The target is the ribosome-associated translation inhibitor RaiA from Chitinophagaceae.

Target sequence: MKVNLKCLRFSPKEHLKEFVTEKVSKLERFDDKIISAEVTLSIQDGKHVDNKACDIRLVVPGNDLIVKKAATSFEAAILDNVETLQNLLNRKREKAVH

Starting antibody Fv, numbered sequentially along each chain: VH: QVQLVQSGAEVKKPGSSVKVSCKASGGTLRNYDISWVRQAPGQGLEWMGWIIPAYRGTNYAQKFQGRVIITADESSNTAYMELNSLKSEDTAVYYCAKDRNNYDSSGSDDSNFYIDIWGQGTMVTVSS VL: DIVLTQTPLSLPVSLGDQASISCRSSQSLENEYGENQLHWYLQKPGQSPKLLIYKASNRASGVPDRFSGSGSGTDFTLKISRVEAEDLGVYFCSQDQGITPITFGAGTKLELK

Computed backbone of the complex, before any changes:
């Protein structure tokens, strides 16, 4: 699975880039047909302390899965989105079996 | 070589609106950060906002919040700045400008947040 | 917003002089990678601004080596070793930290005595 990271108007440190790749790549364990993950990180100006936004578009056969979260840190937003995507992938697999 | 070509000069009455266009050539507008910057006669430069067309993300200077709308049309390779409720103090040359930053490549660890190419400017005169 | 204070506002010179322009920021412009996000532009009469120096000390393509930028943190300097006629105009410093508003100094007019 190809993980593409875009950071809007900031440059991520190496640790953040590695964190994104590590956590998002684990989604392959839930679906081996994932083509790529498009991860977009941004800082929402004028917002609450929860202004670190993560958007993930998971490219799969059929309809793509899109999740969006803002949190106090990018790591927290990324983890929340990954959990949500895991749940969505599990539900999609359960429907296909039935 | 990227170039930014703006629409022609405009004369407007107070209370009206203006929409300035900025057409990119030699590059794909969708991939750029586009800023709008104005300069009143004999004055310095004042940043109004930017757009990231690929993500439809915008950020506006507080002074212009609620009066400015920055948009982009990928099919015509053109960005727009609309300024509403014009006043005489809005008389200025309006520039679009391209940031060195580019979203057509994979993530980068370099911080290239600086304007590298400016349009020719559009004079907007607001008078009764 | 980050305030940039340029000095002087007017700099009369003779051709061949050395010129020095200061830009002071209300806060540090150094990012987490040690790069100073301070840039210099020249606006010649009747023209749009053009990039001279980016990230405090890097000359843009086609900029002669008589232009040099230096400084870090809050204090930055643009130097012209030997002023030529084509160097006349208004010099602006600018900062861009990515998310926060872009701001400019008030400008320094380089003009003949």
């Amino acid at each position: 699975m190809k993980v593409n990271l875009k950071c809007l108007r900031f440059s991520p440190k190496e640790h953040l880039k590695e964190f994104v790749t590590e956590k998002v790549s684990k989604l392959e364990r839930f679906d081996d047909k994932i083509i790529s993950a498009e991860v977009t990180l941004s800082i929402q100006d004028g917002k609450h302390v929860d202004n670190k936004a993560c958007d993930i578009r998971l490219v799969v056969p059929g309809n793509d899965l899109i999740v969006k979260k803002a949190a106090t840190s990018f790591e927290a937003a990324i983890l929340d989105n990954v959990e949500t995507l895991q749940n969505l992938l599990n539900r999609k697999r359960e429907k296909a079996v039935h | 070589q990227v170039q930014l070509v703006q629409s022609g000069a405009e004369v407007k009455k107070p209370g009206s609106s203006v929409k300035v266009s900025c057409k990119a050539s030699g590059g794909t507008l969708r991939n750029y950060d586009i800023s709008w910057v104005r300069q009143a006669p004999g004055q310095g430069l004042e940043w109004m906002g930017w757009i990231i067309p690929a993500y439809r993300g915008t950020n506006y200077a507080q002074k212009f919040q609620g009066r400015v709308i920055i948009t982009a049309d990928e099919s015509s390779n053109t960005a727009y700045m609309e300024l509403n409720s014009l006043k005489s103090e809005d008389t200025a040359v309006y520039y679009c400008a391209k940031d060195r930053n580019n979203y057509d490549s994979s993530g980068s660890d370099d911080s290239n947040f600086y304007i590298d190419i400016w349009g020719q400017g559009t004079m907007v005169t607001v008078s009764s | 917003d980050i305030v940039l204070t340029q000095t002087p506002l007017s700099l009369p010179v003779s051709l061949g002089d050395q010129a020095s322009i200061s830009c002071r920021s209300s806060q540090s412009l150094e990012n987490e990678y040690g790069e100073n996000q301070l840039h210099w532009y020249l606006q010649k009469p009747g023209q749009s601004p053009k990039l001279l120096i980016y990230k405090a000390s890097n000359r843009a393509s086609g900029v002669p080596d008589r232009f040099s930028g230096s400084g870090s943190g809050t204090d930055f300097t643009l130097k012209i070793s030997r002023v030529e006629a084509e160097d006349l105009g208004v010099y602006f410093c600018s900062q861009d930290q990515g998310i926060t508003p872009i701001t400019f100094g008030a400008g320094t007019k380089l003009e003949l005595k």

All structures here are computed, and every verdict on binding is a prediction from a modeled interface, not a measurement.

## Variant 1: D104S

Heavy-chain Asp104, in CDR-H3, only grazes target Lys6. With D104S, the binder is expected to bind less tightly than the incumbent, the best design so far. No reliable pose emerges, and so faint a contact hardly explains the loss.

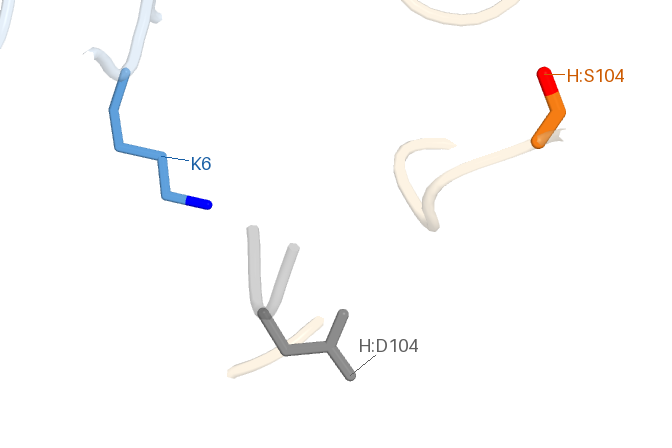
Heavy-chain D104S overlaid on the earlier pose near target Lys6, with the old side chain gray, the new orange and target residues blue. Dashes in these pictures mark polar contacts in a single prediction; the description keeps to bonds found in a majority of the models.

## Variant 2: F113S and G98R

Heavy-chain Phe113 lies against target Arg9 and Phe10, while the backbone of light-chain Gly98 hydrogen-bonds to Arg9. The F113S/G98R form is predicted to perform worse than the incumbent. Its pose is uncertain. Losing the ring or bringing a positive charge near Arg9 could be responsible.

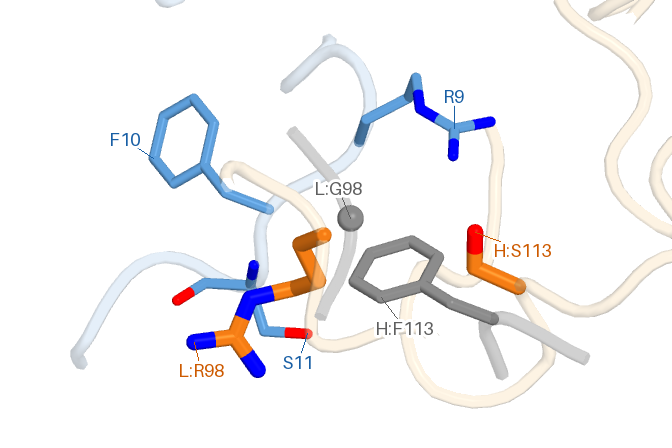
Heavy-chain F113S and light-chain G98R with target Arg9, Phe10 and Ser11.

## Variant 3: F113W

Heavy-chain Phe113, beside target Arg9 and Phe10, now becomes tryptophan. Under F113W, predicted affinity holds steady. The larger ring meets the same residues, suggesting that either aromatic serves. The incumbent stays.

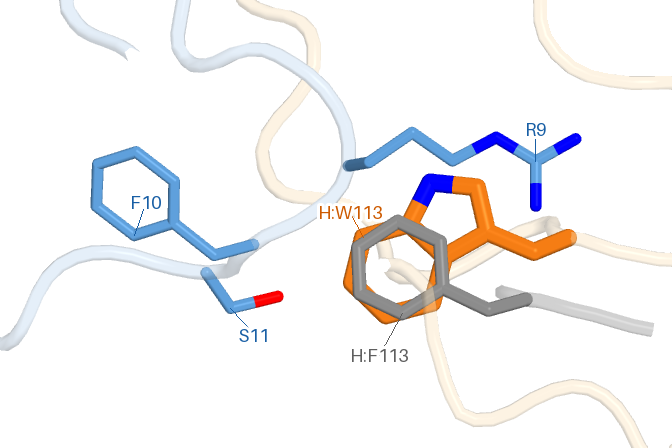
Heavy-chain F113W with target Arg9, Phe10 and Ser11.

## Variant 4: N59H and S106W

Heavy-chain Asn59 has no lasting target contact, and heavy-chain Ser106 brushes target Leu5 and Lys6. N59H with S106W is predicted to render the binder more potent at binding, and both carry forward.

His59 touches and hydrogen-bonds to target Asp45, while Trp106 covers the target's strand residues Asn4, Leu5, Lys6 and Glu38. Heavy-chain Tyr55 and the Tyr60 backbone gain hydrogen bonds to target Lys6 and Asp45, respectively. The broader interface probably helps, though neither change can be credited alone.

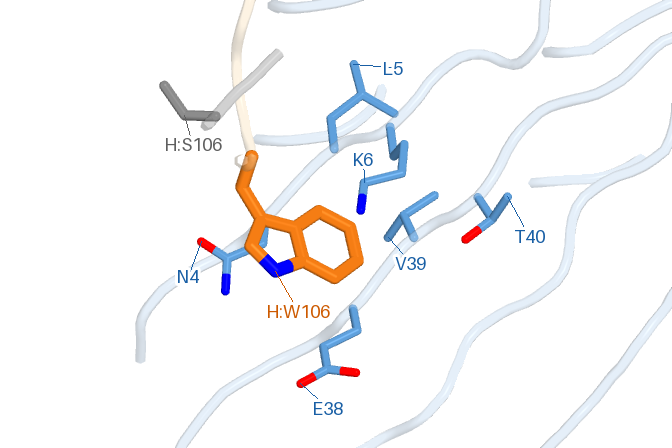
Heavy-chain S106W with target Asn4, Leu5, Lys6 and Glu38.

## Variant 5: D96S and G98Y

Light-chain Asp96 forms a salt bridge with target Arg9, which the light-chain Gly98 backbone also holds. The prediction for D96S with G98Y is poorer binding. The model cannot place this binder confidently, perhaps because a charge partner disappears or tyrosine crowds the site.

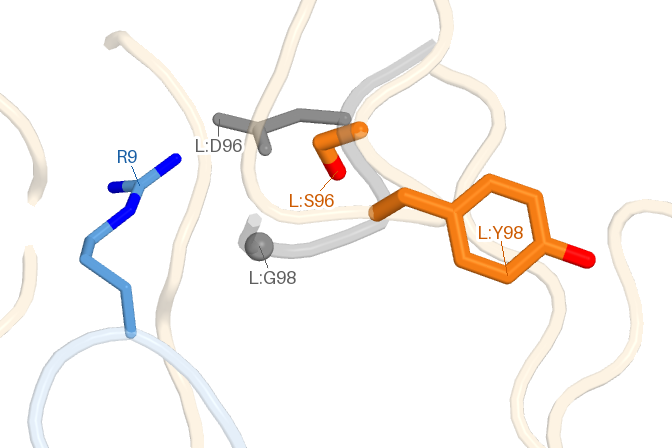
Light-chain D96S and G98Y overlaid on the earlier pose at target Arg9.

## Variant 6: Y103L and F113R

Heavy-chain Tyr103 rests against target Lys6 and Leu8 and hydrogen-bonds to Lys6 and the Arg9 backbone. Heavy-chain Phe113 flanks target Arg9 and Phe10. With Y103L and F113R, the binder is expected to bind far less tightly. No dependable pose results. Aromatic surface is lost at both positions, and the added arginine may repel Arg9.

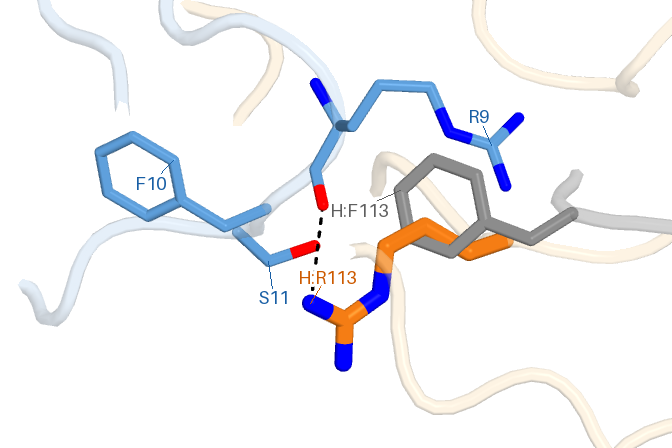
Heavy-chain F113R with target Arg9, Phe10 and Ser11.

## Variant 7: I52Q and T58K

In CDR-H2, heavy-chain Ile52 contacts target Leu8 and Arg9, and heavy-chain Thr58 skims target Asp45. The I52Q/T58K form is predicted to perform far worse than the incumbent. Its placement is unresolved. Polar glutamine may suit Leu8 poorly, but the lysine could also contribute.

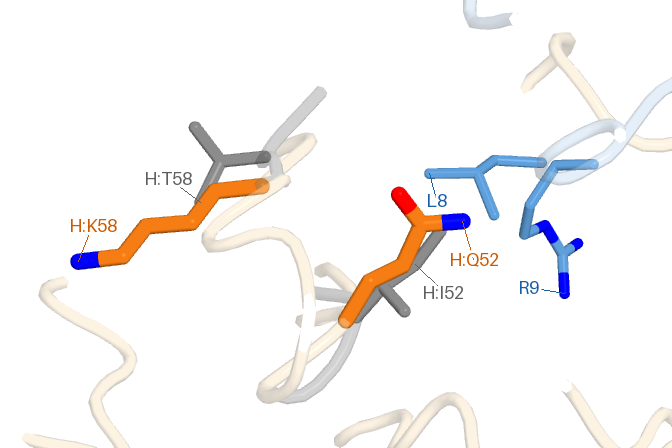
Heavy-chain I52Q and T58K with target Leu8 and Arg9.

## Variant 8: D99G

Heavy-chain Asp99 makes a salt bridge with target Arg9. Under D99G, predicted affinity goes up, giving a new incumbent.

Gly99 makes no stable contact, but heavy-chain Tyr103 now leans against Arg9. Heavy-chain Asp33 and light-chain Asp96 already pair with that arginine, so Asp99 may have added more charge repulsion and burial cost than it repaid.

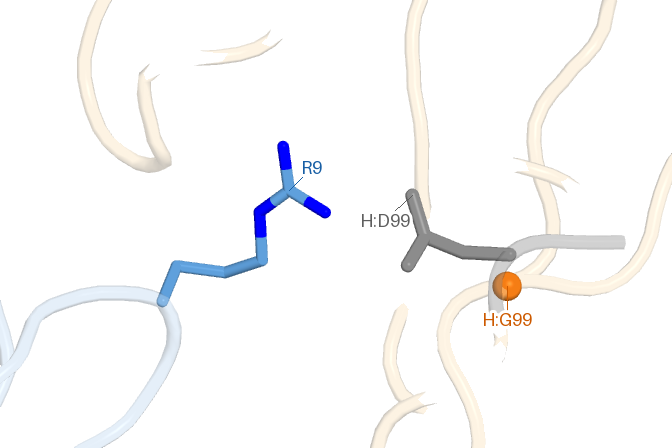
Heavy-chain D99G with target Arg9.

## Variant 9: G57L and D104S

Heavy-chain Gly57 has no persistent contact, and heavy-chain Asp104 grazes target Lys6. G57L with D104S is predicted to make the binder far more potent at binding, and both changes are kept.

Leu57 meets target Leu8, a natural hydrophobic match. Ser104 hydrogen-bonds to target Ser11 and, backbone to backbone, to Cys7. Nearby, heavy-chain Asn102 gains a backbone hydrogen bond with target Arg9, while heavy-chain Tyr103 loses its bonds to Lys6 and Arg9. D104S alone was unfavorable earlier, which points toward Leu57, although the background has since changed.

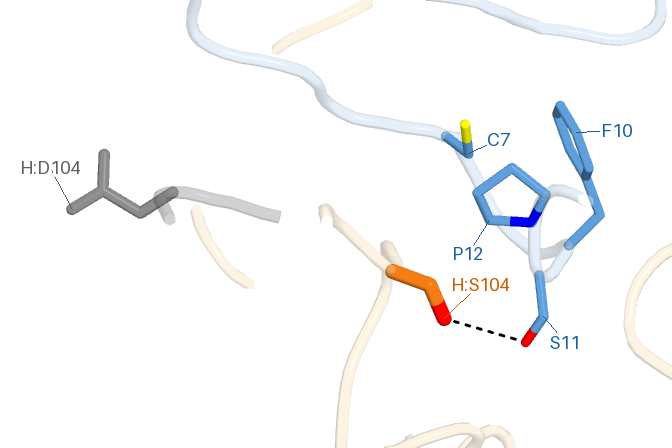
Heavy-chain D104S with target Cys7, Phe10, Ser11 and Pro12, the old binder overlaid on the new pose.

## Variant 10: D33A and G99D

Heavy-chain Asp33 forms a salt bridge with target Arg9, whereas heavy-chain Gly99 has no steady partner. The prediction for D33A with G99D is improved binding, and this variant becomes the incumbent.

Asp99 regains its salt bridge, and Ala33 scarcely reaches Arg9. Heavy-chain Tyr103 recovers its hydrogen bonds, while heavy-chain Asn102 and Ser104 lose their backbone bonds. Together with variant 8, this suggests that Arg9 prefers an aspartate at one of these positions to aspartates at both.

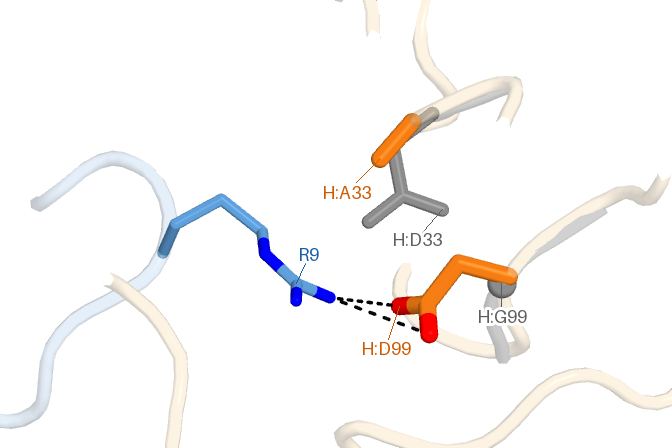
Heavy-chain D33A and G99D with target Arg9.

## Variant 11: Y55F and W106S

Heavy-chain Tyr55 hydrogen-bonds to target Lys6 and touches Leu8 and Thr40. Heavy-chain Trp106 spans target Asn4, Leu5, Lys6 and Glu38. With Y55F and W106S, the binder is expected to bind about as tightly, so the incumbent remains.

Phe55 keeps the Leu8 and Thr40 contacts, while Ser106 reaches only Asn4. Neither the hydroxyl nor the tryptophan appears essential here.

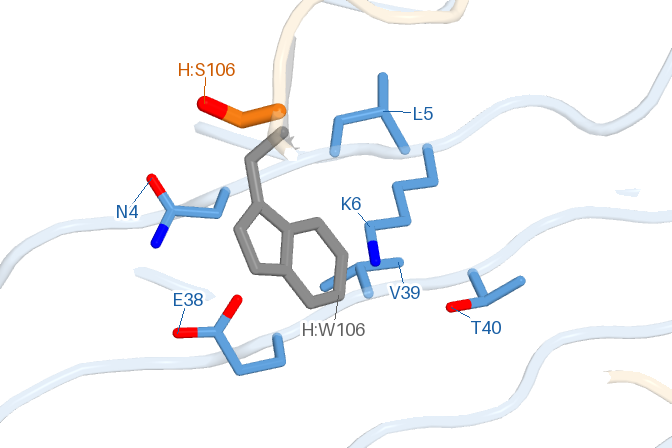
Heavy-chain W106S with target Asn4, Leu5, Lys6 and Glu38.

## Variant 12: Y103F and D96A

Heavy-chain Tyr103 contacts target Lys6 and Leu8 and hydrogen-bonds to the Arg9 backbone, while light-chain Asp96 pairs with Arg9's charge. The Y103F/D96A form is predicted to perform worse than the incumbent.

Phe103 keeps its backbone bond to Lys6 but lacks the hydroxyl for Arg9. Ala96 offers no salt bridge, and light-chain Ile99 loses its packing with Arg9. A looser hold on the arginine is the likely cause.

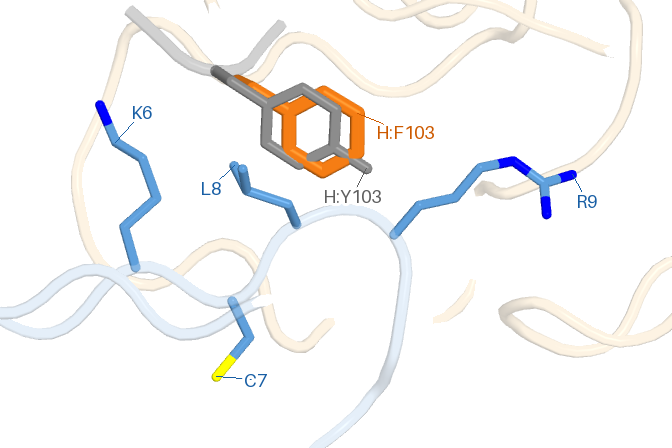
Heavy-chain Y103F with target Lys6, Cys7, Leu8 and Arg9.

## Variant 13: W106Y and G98D

Heavy-chain Trp106 covers target Asn4, Leu5, Lys6 and Glu38, and the light-chain Gly98 backbone bonds to target Arg9. Under W106Y and G98D, predicted affinity is essentially level, and neither is adopted.

Tyr106 covers the same patch and adds a hydrogen bond to Glu38. Asp98 hardly meets Arg9, and the salt bridge from light-chain Asp96 disappears. Gains and losses may cancel.

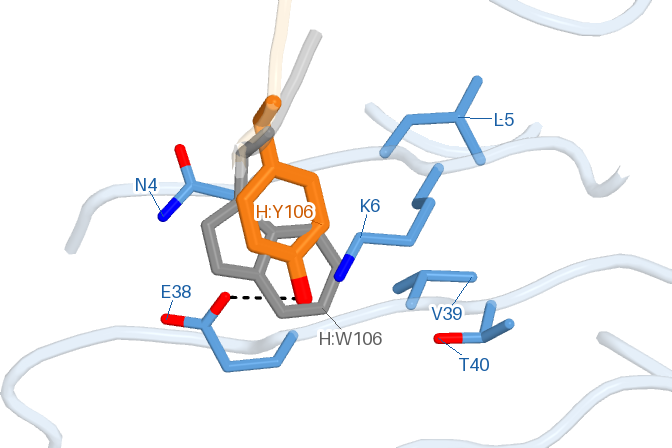
Heavy-chain W106Y with target Asn4, Leu5, Lys6 and Glu38.

## Variant 14: Y55L and F113I

Heavy-chain Tyr55 contacts target Lys6, Leu8 and Thr40, and heavy-chain Phe113 contacts target Arg9 and Phe10. Y55L with F113I is predicted to leave the binder far less potent at binding. No credible pose is found. Since aromatic replacements were tolerated at both positions, at least one probably needs a flat ring, beyond mere hydrophobicity.

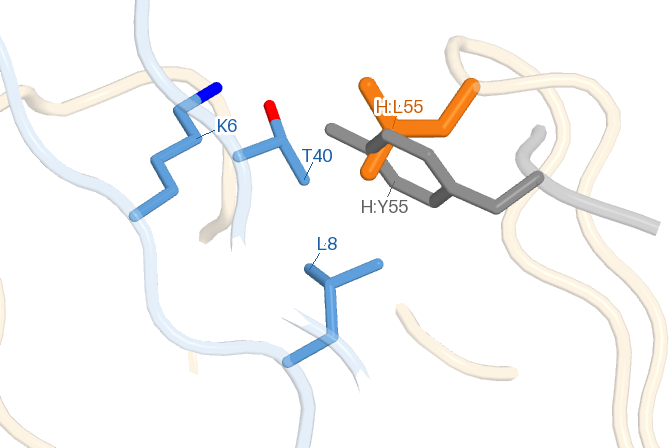
Heavy-chain Y55L with target Lys6, Leu8 and Thr40.

## Variant 15: S104D

In the incumbent, heavy-chain Ser104 only brushes target Lys6. The prediction for S104D is essentially unaffected binding, and serine stays. Aspartate makes the same marginal contact, which further suggests that Leu57 supplies the lasting benefit of variant 9.

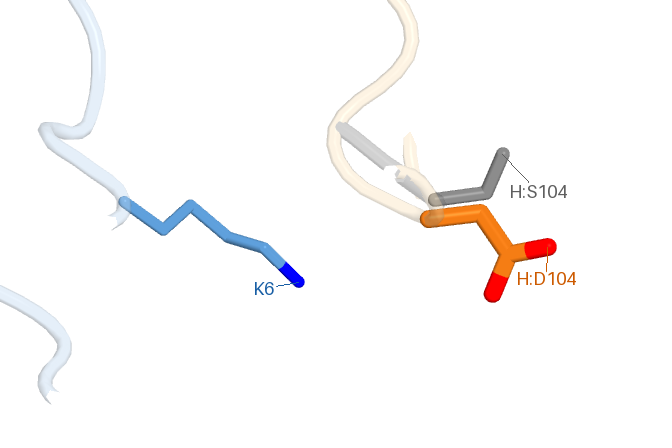
Heavy-chain S104D with target Lys6.

## Variant 16: G107S and E32L

Heavy-chain Gly107 shares a backbone hydrogen bond with target Leu5, and light-chain Glu32 skims target Ser11 and Lys13. With G107S and E32L, the binder is expected to bind about as tightly, and the incumbent stands. Ser107 loses the bond while Leu32 settles against Lys13, possibly an even trade.

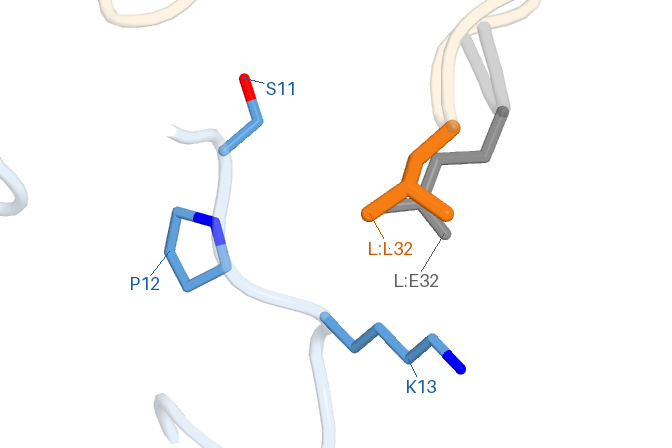
Light-chain E32L with target Ser11, Pro12 and Lys13.

## Variant 17: Y33F

Light-chain Tyr33, in CDR-L1, lies against target Ser11 and hydrogen-bonds to the Pro12 backbone. The Y33F form is predicted to perform on a par with the incumbent, which is retained. Phe33 keeps only the Ser11 contact, so the hydroxyl seems dispensable.

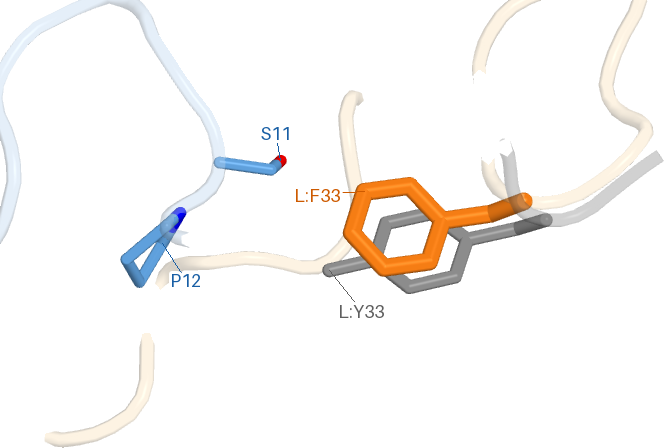
Light-chain Y33F with target Ser11 and Pro12.

## Variant 18: Y33I

Light-chain Tyr33, touching target Ser11 and Pro12, now becomes isoleucine. Under Y33I, predicted affinity again holds steady, and tyrosine stays. Ile33 has no lasting target contact, implying that even the ring contributes little.

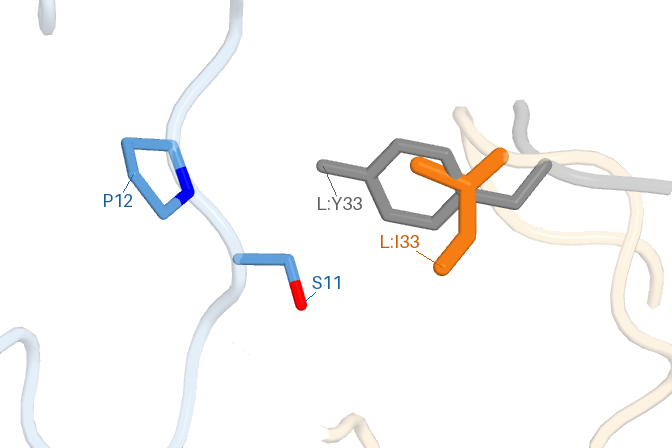
Light-chain Y33I with target Ser11 and Pro12.

## The final design

The best design is variant 10, which carries heavy-chain D33A, G57L, N59H, D104S and S106W. Its interface is confidently modeled, and it is predicted to bind far better than the start.

Final sequence: VH: QVQLVQSGAEVKKPGSSVKVSCKASGGTLRNYAISWVRQAPGQGLEWMGWIIPAYRLTHYAQKFQGRVIITADESSNTAYMELNSLKSEDTAVYYCAKDRNNYSSWGSDDSNFYIDIWGQGTMVTVSS VL: DIVLTQTPLSLPVSLGDQASISCRSSQSLENEYGENQLHWYLQKPGQSPKLLIYKASNRASGVPDRFSGSGSGTDFTLKISRVEAEDLGVYFCSQDQGITPITFGAGTKLELK

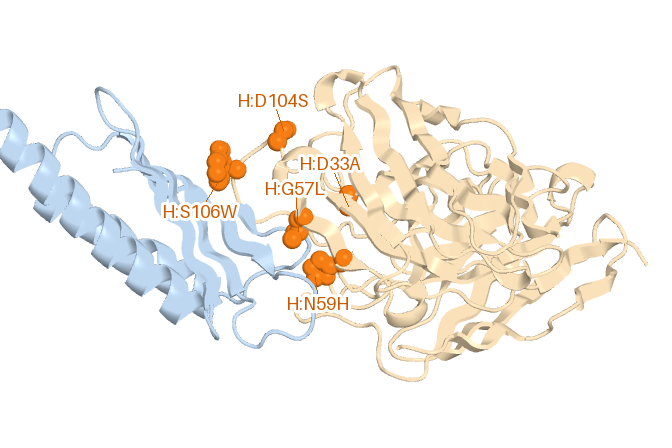
The final complex, with the target pale blue, the binder pale orange and side chains that differ from the start as orange spheres.

## What RaiA wants from a binder

The predictions favor a binder built around target Arg9 and Leu8. Arg9 is best served by heavy-chain Asp99 and light-chain Asp96, with a small neutral residue at heavy-chain 33 and the light-chain Gly98 backbone alongside. Heavy-chain Trp50, Tyr103 and an aromatic at 113 surround it. Leu8 favors hydrophobic neighbors, notably heavy-chain Leu57 and a ring at heavy-chain 55.

Heavy-chain His59 extends the interface to target Asp45. Heavy-chain 106 and light-chain 32 and 33 appear tolerant, as does heavy-chain 104 in the final background.

The predictions disfavor crowding Arg9 with aspartates. They also disfavor variants that remove rings at heavy-chain 55, 103 or 113, neutralize light-chain Asp96, make heavy-chain Ile52 polar or put positive charge near Arg9, although each of those warnings rests on paired changes.